The binder covered a patch of 7,8-dihydroneopterin aldolase, a bacterial enzyme of folate synthesis, where a helical stretch meets strands and exposed loops. The target sequence was: MSRDIVYIRDLQVETIIGIYDWERKIKQTVSIDIEMATDIAKAAKSDNIEDALNYKAVGKRIIKLVADSEYQLIETMVETIAQIVLKEFNVNWLRLRVSKPGALRGAKDVGIVIERQNAE

The binder was a nanobody of 119 residues, which began as: EVQLVESGGGVVQPGGSLRLSCAASGSTDDILASAWYRQAPGKQRELVALINRQGNIASADSVKGRFTISRVNAKDTVYLQMNSLRPEDTALYYCYMGIQQGTEVLEYWGQGTLVTVSS

A model of the two together, with the target as the first chain:
């Protein structure tokens, strides 16, 4: 069984994230990657935009959620994004990464990857 | 152990300029944020400006357009350029750094450098 994916890679959003006092006073950039299962065959057959996953709307929704947020934990941010995408868009499975570039010296980024799906 | 050493304070007339510097000495793994705070007599310590590792900057409204924070990563040094100084900027200015050491983030403070703005 194959799984077709629509993806958004390196969606950069400025937000307040972290537990330290200095983190609460300044916006940091987080990077978001999301892969979403979708039915490519239907859209390809009809050539109709309404049969395709609206990844632009997904991206805008994620940007607004994260930019307006002040989470302490990346764990909370990543789970909230996942549940909103599963609930508000016709997406039944996703893989999501949220990371903080420059969070650890010598590392490009440090982050969390989760995989979530709706109950069938 | 990390120690922060400030310099550049002094007495200046209104409208003048000063440049504060702060250097971290000792073994540092990673400086995540650097900042300047100030405390005038009888007042609480307040954030003046902060720069994080990504280069994002936050400043108090009272100093925006007049004070600029910057850093030199190769020297573990942070600067505060203070222009158009006013008598209300008179305070003891403290350097602050949040530094990753192992799995912990530790906070370091300097001893403070006095800035006096008077005619």
């Amino acid at each position: 069984m194959s799984r077709d994916i629509v993806y958004i890679r390196d969606l950069q959003v400025e937000t307040i994230i972290g537990i330290y006092d200095w983190e609460r006073k300044i916006k940091q950039t987080v990077s978001i990657d999301i892969e979403m299962a979708t039915d490519i065959a239907k859209a390809a057959k009809s050539d109709n935009i309404e049969d395709a996953l609206n990844y632009k709307a997904v991206g805008k929704r994620i940007i607004k959620l994260v930019a307006d947020s002040e989470y302490q934990l990346i764990e909370t941010m990543v789970e909230t994004i996942a549940q909103i995408v599963l609930k508000e868009f016709n997406v039944n499975w996703l893989r999501l990464r949220v990371s903080k570039p420059g969070a650890l010296r010598g590392a490009k980024d440090v982050g969390i990857v989760i995989e979530r799906q709706n109950a069938e | 152990e990390v120690q922060l050493v400030e310099s550049g304070g002094g007495v200046v007339q209104p409208g003048g300029s000063l440049r504060l510097s702060c250097a971290a000495s000792g073994s540092t793994d990673d400086i995540l944020a650097s900042a300047w705070y100030r405390q005038a007599p009888g007042k609480q310590r307040e954030l003046v400006a902060l720069i994080n590792r990504q280069g994002n900057i936050a400043s108090a409204d009272s100093v925006k357009g007049r004070f600029t924070i910057s850093r030199v990563n190769a020297k573990d040094t942070v600067y505060l350029q203070m222009n158009s100084l006013r008598p209300e900027d008179t305070a003891l200015y403290y350097c602050y750094m949040g530094i990753q050491q192992g799995t912990e983030v530790l906070e370091y403070w300097g001893q403070g450098t006095l800035v006096t703005v008077s005619s």

Both chains are numbered sequentially, without an antibody scheme, and every substitution was in the binder. All structures and effects came from comparing predicted complexes, and none was measured. The starting sequence, the first incumbent, had no reliable placement on the target.

The first design, Gln54Gly/Asn56Phe in CDR2, was predicted to weaken binding. It exchanged two amides for a flexible glycine and an aromatic ring, but neither it nor the incumbent docked convincingly, so no contact explained the loss.

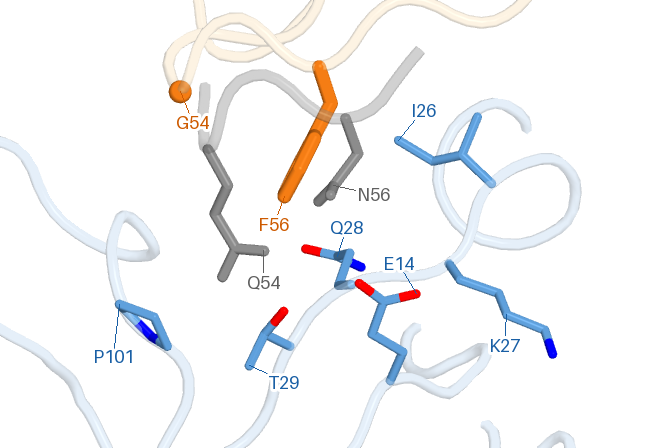
Gln54Gly/Asn56Phe near target Ile26, Gln28, Thr29 and Pro101, with old side chains in gray, new ones in orange and target residues in blue. Throughout, dashed lines are the polar contacts of just the one model drawn; the text counts only contacts that most of the models share.

Leu50Arg/Arg53Glu, also in CDR2, gave a predicted loss. It put a charge in place of a hydrophobic side chain and reversed another charge, and the placement stayed uncertain.

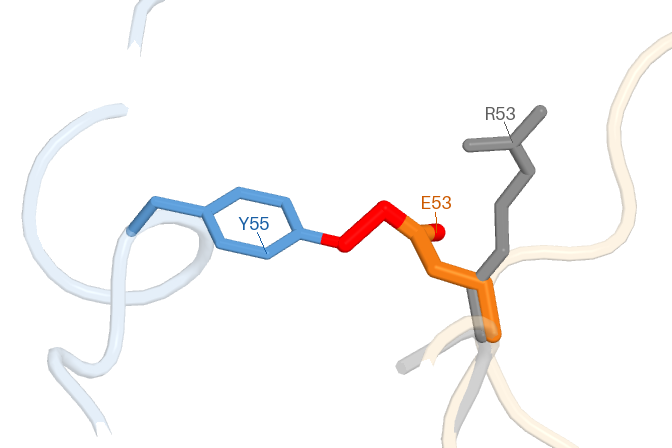
Arg53Glu with target Tyr55, the old binder overlaid on the new pose.

With Leu50Arg/Ile57Val, computed binding went down. Again there was no trustworthy complex to interpret, although the arginine at 50 shared with the previous design came under suspicion.

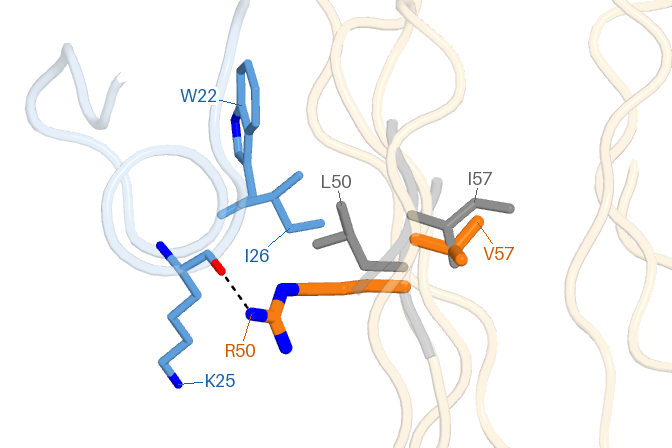
Leu50Arg/Ile57Val near target Trp22, Lys25 and Ile26.

Leu32Arg/Leu50Val was predicted to strengthen binding and became the incumbent. A defined pose now appeared. In CDR1, Arg32 lay against target Trp22 and Ala103 and formed a salt bridge with Glu23, though it came close to the like charge of Lys100. Val50 met target Trp22 and Ile26, a hydrophobic pair suited to an aliphatic side chain. The credit could not be divided between the substitutions.

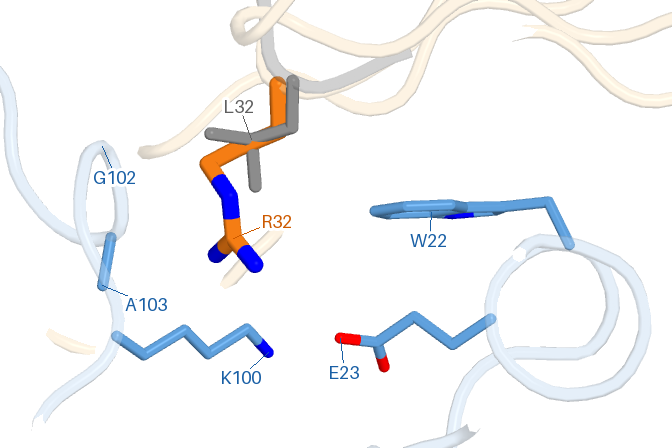
Leu32Arg among target Trp22, Glu23, Lys100 and Ala103.

Gly98Phe, alone in CDR3, brought a predicted gain and was carried forward. Glycine had made no consistent contact, whereas the phenyl ring packed against target Tyr20 and Trp22, and binder Glu107 also came to rest on Tyr20. Arg32 lost its salt bridge, so burying aromatic surface was apparently worth more than that ion pair.

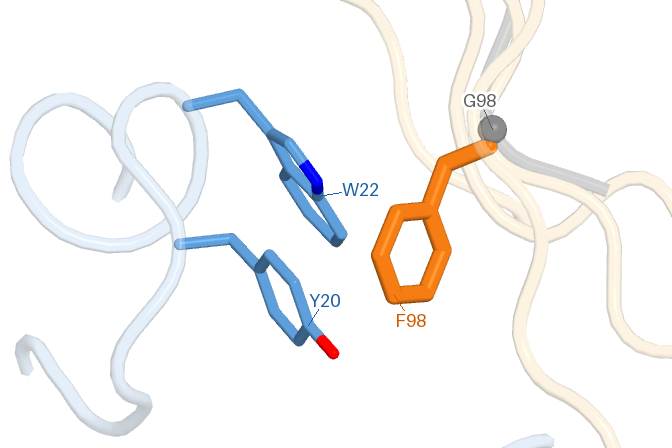
Gly98Phe beside target Tyr20 and Trp22.

Ala33Ile/Gln54Thr lowered computed binding. Isoleucine touched target Trp22 as alanine had in CDR1, but binder Val50 lost contact with that ring, perhaps through crowding. Gln54 had hydrogen-bonded to the backbone of target Thr29 and Pro101, and the shorter threonine made no lasting contact.

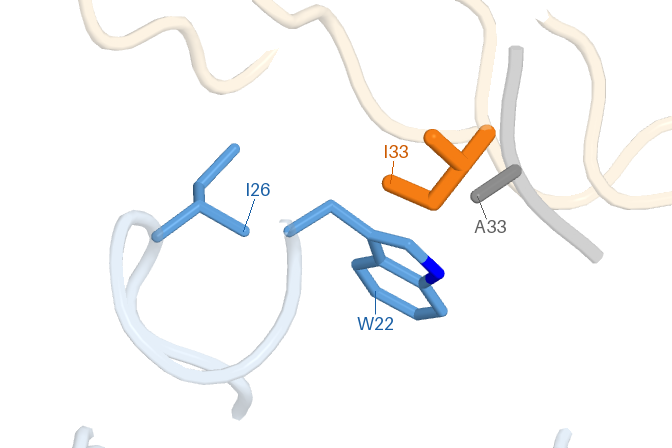
Ala33Ile beside target Trp22 and Ile26.

Asn56Phe/Tyr96Ile produced a large predicted loss. In CDR3, Tyr96 had both packed against target Trp22 and hydrogen-bonded to it, and isoleucine did neither. Phe56 lay on target Glu14, Lys27 and Gln28, whereas asparagine had touched Ile26. Binder Arg32 and Asn52 found new hydrogen bonds to the target backbone, but Val50 came off Trp22 and Phe98 off Tyr20, suggesting that the hydrophobic center had loosened.

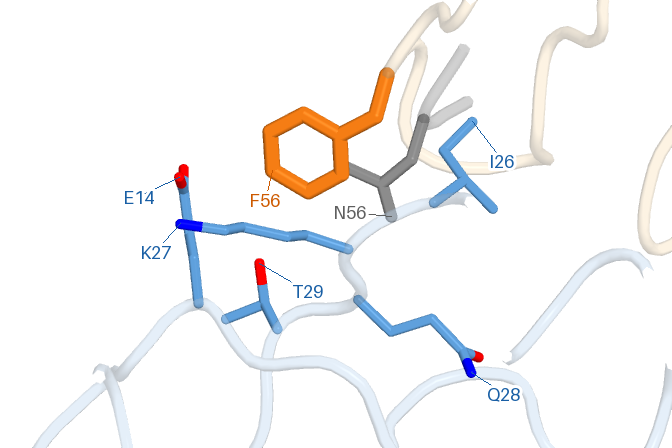
Asn56Phe with target Glu14, Ile26, Lys27 and Gln28.

Arg32Ile/Asn52Ala left computed binding essentially unchanged, and the incumbent stayed. Ile32 removed the like charge near target Lys100 and packed on Trp22, while binder Asn56 gained a hydrogen bond to the backbone of target Lys27. However, Ala52 only grazed Trp22 and Ile26, where asparagine had sat against Ile26. These effects may have canceled.

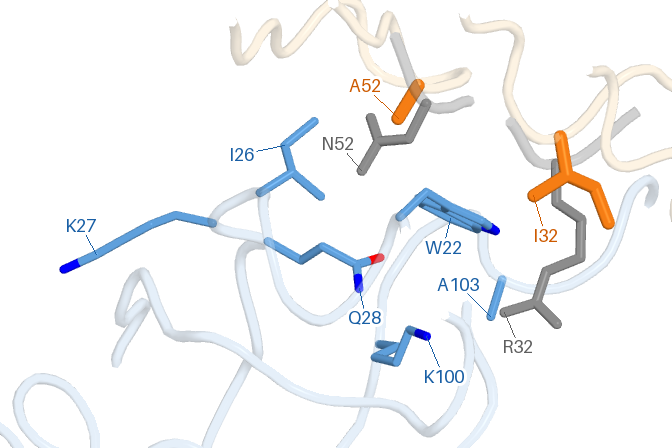
Arg32Ile/Asn52Ala near target Trp22, Ile26 and Lys100.

Thr28Tyr/Asp29Trp in CDR1 was predicted to strengthen binding and took over as incumbent. Trp29 gave up the aspartate's salt bridge to target Arg105, but kept the backbone hydrogen bond to it and added packing on Leu104. Binder Gln54 settled against target Thr29, while Arg53 came near the like charge of Arg105. Position 28 made no stable contact before or after, so the tryptophan was the likelier contributor, though it was not tested alone.

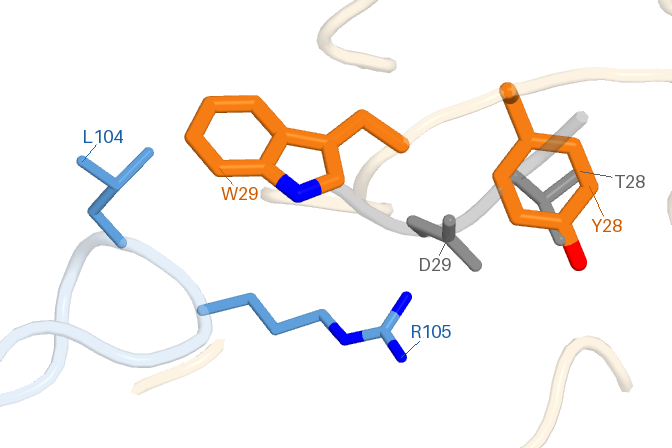
Thr28Tyr/Asp29Trp with target Leu104 and Arg105, the old binder overlaid on the new pose.

For Phe98Val/Gln100Leu, computed binding fell. Valine still reached target Trp22 but no longer Tyr20, probably being too short to span both rings. Leu100 merely brushed target Leu104, as glutamine had, and binder Arg32 lost a hydrogen bond to the backbone of target Ala103.

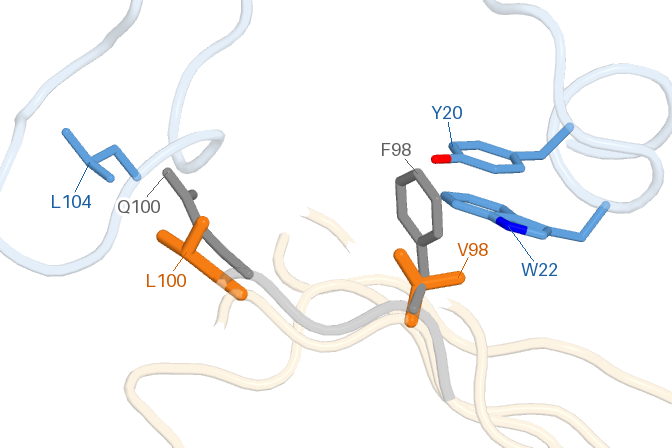
Phe98Val/Gln100Leu with target Tyr20, Trp22 and Leu104.

Val50Ile/Gln54Arg was a predicted loss. Ile50 preserved the packing on target Trp22 and Ile26. Arg54 still lay against target Thr29 and hydrogen-bonded to it and to Gln12, but lacked the glutamine's bonds to the Thr29 and Pro101 backbone. The neutral amide may have matched those strands better.

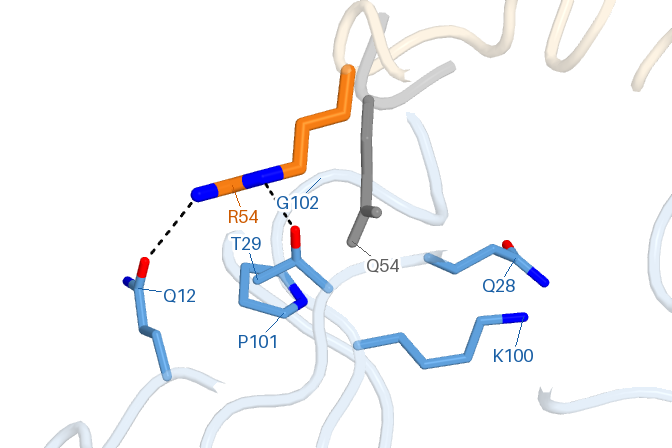
Gln54Arg near target Gln12, Thr29 and Pro101.

Ala33Arg/Arg53Tyr was predicted to weaken binding greatly. Ala33 had rested on target Trp22, and Arg53 on Leu104 and Arg105; afterwards the binder could not be placed with confidence. A long, charged side chain in the alanine's small hydrophobic niche was a plausible cause, though the tyrosine may have contributed.

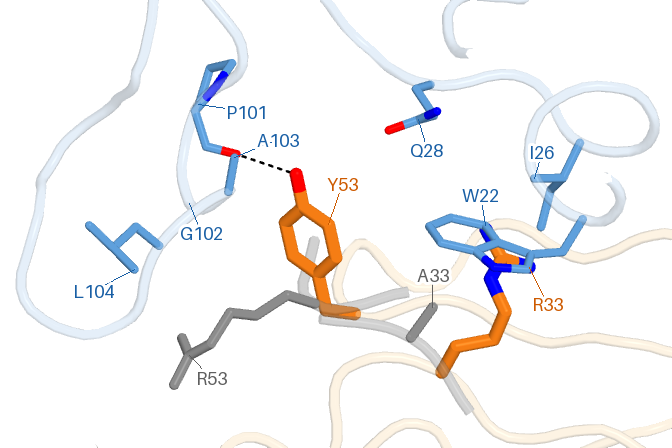
Ala33Arg/Arg53Tyr near target Trp22, Ile26, Gly102 and Leu104.

Computed binding went down with Arg53Ile/Asn56Leu. Ile53 removed the like charge beside target Arg105, but touched only Gly102 in place of Leu104 and Arg105. The arginine's long stem may have been worth its electrostatic cost. Leu56 kept target Ile26 and traded Lys27 for Gln28, while giving up an amide capable of hydrogen bonding.

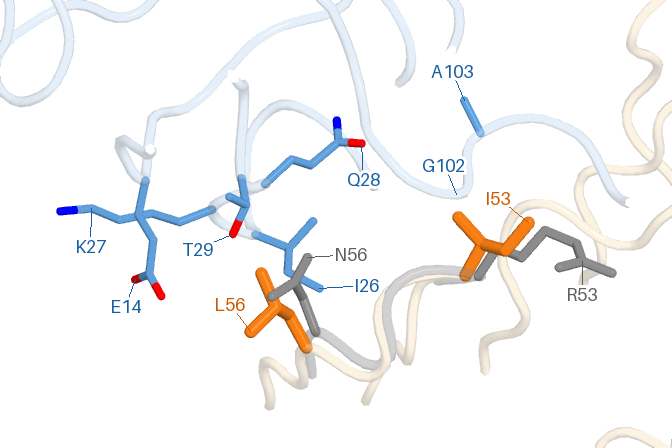
Arg53Ile/Asn56Leu with target Ile26, Lys27, Gln28 and Gly102.

Ala33Thr/Gln100Arg came out as a predicted loss. The local contacts explained little, since Thr33 still met target Trp22 and Arg100 still only skimmed Leu104. Binder Trp29 did lose its backbone hydrogen bond to target Arg105, hinting at a shift in CDR1.

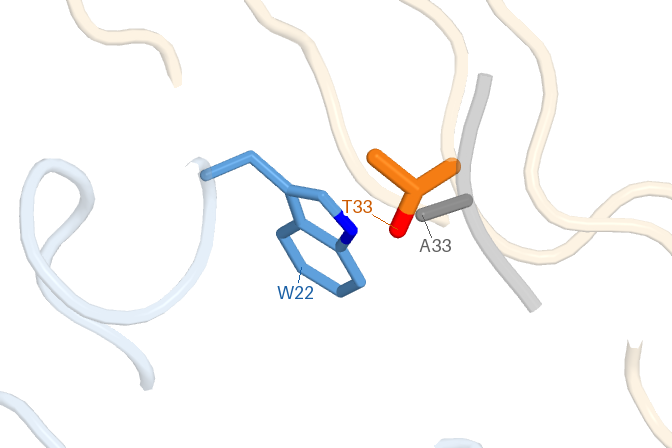
Ala33Thr beside target Trp22.

Asn52Asp/Tyr96Gly was predicted to weaken binding. Asp52 kept the contact with target Ile26, now placing a charge against it, while glycine forfeited the tyrosine's packing and hydrogen bond with Trp22. Binder Asp30, Arg32 and Tyr37 lost hydrogen bonds to target Arg105, Ala103 and Asp21, respectively. New packing by binder Arg32 and Gln54 apparently did not compensate.

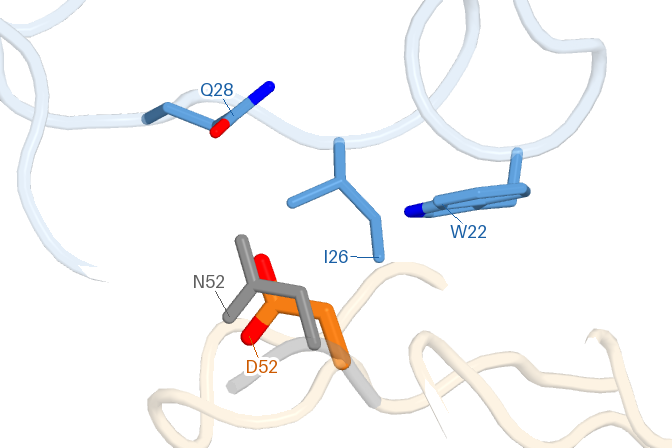
Asn52Asp near target Trp22, Ile26 and Gln28.

With Val50Lys/Phe98Ser, computed binding dropped steeply, and no reliable pose remained. Two hydrophobic side chains that had covered target Tyr20, Trp22 and Ile26 between them were now charged or polar, which presumably left little to hold that patch.

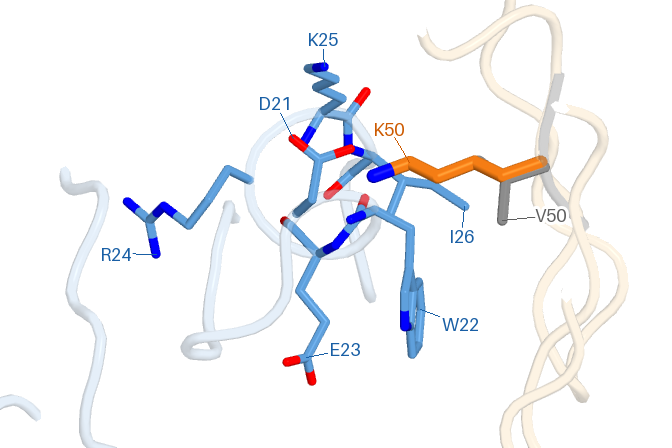
Val50Lys overlaid on the incumbent's pose, near target Trp22, Lys25 and Ile26.

Arg32Glu/Phe98Val gave a predicted loss. Glu32 lacked the arginine's hydrogen bond to the backbone of target Ala103 and sat near Glu23, where repulsion would be expected. Val98 again kept Trp22 and missed Tyr20. Binder Asn52 gained contact with Trp22, but Asp30 lost its bond to target Arg105 and Gln54 its packing on target Thr29.

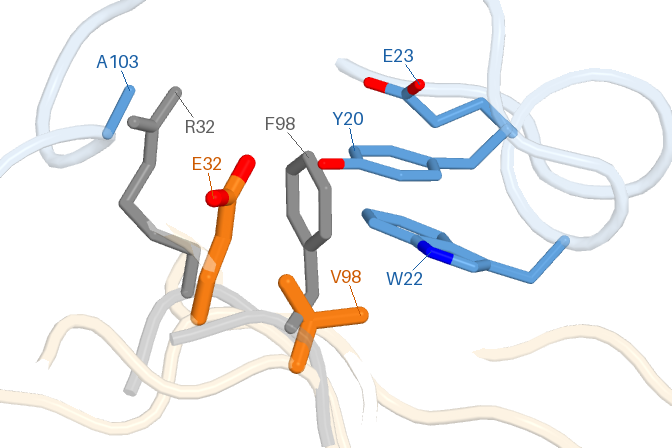
Arg32Glu/Phe98Val with target Tyr20, Trp22, Glu23 and Ala103.

Val50Phe/Tyr96Thr was predicted to weaken binding sharply. Both original residues had touched target Trp22, and without them the placement became uncertain. Phenylalanine may have been too bulky beside Trp22 and Ile26, but every design lacking Tyr96 had been a predicted loss, so either substitution could have been responsible.

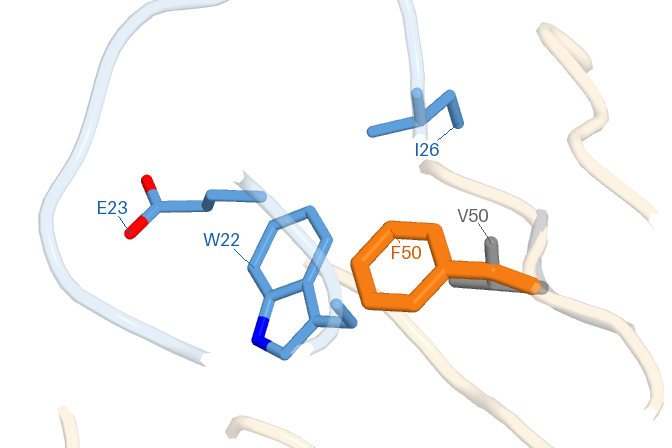
Val50Phe overlaid on the incumbent's pose, near target Trp22, Glu23 and Ile26.

Val50Leu/Glu107Asp raised computed binding and became the incumbent. It restored the original leucine, which packed on target Trp22 and Ile26 as valine had, while the shorter Asp107 in CDR3 lost the glutamate's contact with Tyr20. Binder Asn52 gained packing on target Trp22, and Asn56 on Gln28. Framework Tyr37 switched its hydrogen bond from target Asp21 to Lys25, and Asp30 and Arg32 lost their bonds to the target backbone. The gain may have reflected a resettling of the interface, and neither substitution could be credited alone.

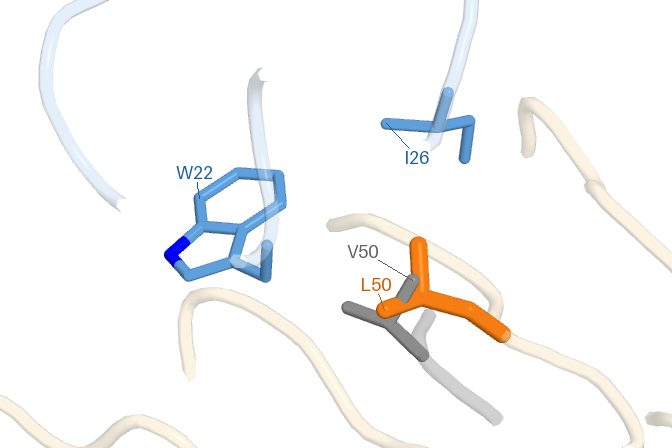
Val50Leu beside target Trp22 and Ile26.

That design was the best overall, carrying Thr28Tyr/Asp29Trp/Leu32Arg/Gly98Phe/Glu107Asp relative to the start. It represented a large predicted gain, with an interface modeled at moderate confidence. Its sequence was: EVQLVESGGGVVQPGGSLRLSCAASGSYWDIRASAWYRQAPGKQRELVALINRQGNIASADSVKGRFTISRVNAKDTVYLQMNSLRPEDTALYYCYMFIQQGTEVLDYWGQGTLVTVSS

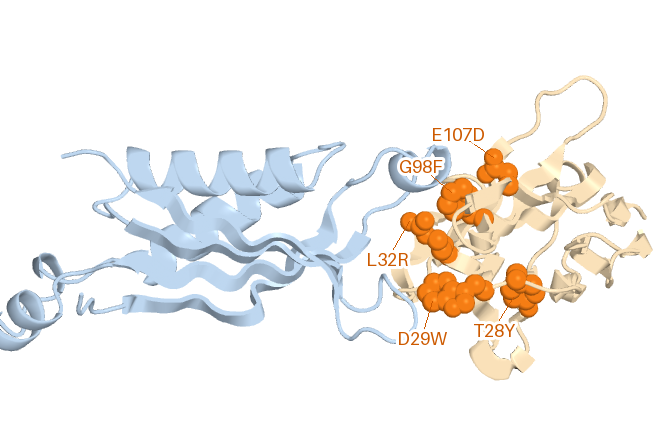
The final complex, with the target in pale blue, the binder in pale orange and side chains differing from the start as orange spheres.

Above all, the predictions favored hydrophobic cover for target Tyr20, Trp22 and Ile26. That meant an aromatic ring at binder position 98 spanning Tyr20 and Trp22, a medium aliphatic residue at 50 and a small alanine at 33. Tyr96 looked worth keeping too, although it was not among the final model's contacts. Around this center, the predictions favored neutral amides: Asn52 against target Trp22 and Ile26, and Gln54 and Asn56 hydrogen-bonding to the target backbone at Thr29, with Gln54 also reaching Pro101. At the edges, binder Trp29, Asp30 and Arg53 packed against target Arg105, and framework Tyr37 and Leu47 met target Lys25.

The predictions disfavored designs with a charge or an aromatic ring at binder position 50, anything larger than alanine at 33, smaller residues at 96 or 98, an acid at 32, or replacement of Arg53, Gln54 or Asn56. These lessons came from paired substitutions and so remained inferences. Only Phe98 was isolated, and its predicted gain despite a lost salt bridge suggested that this surface rewarded well-fitted packing more than ion pairs.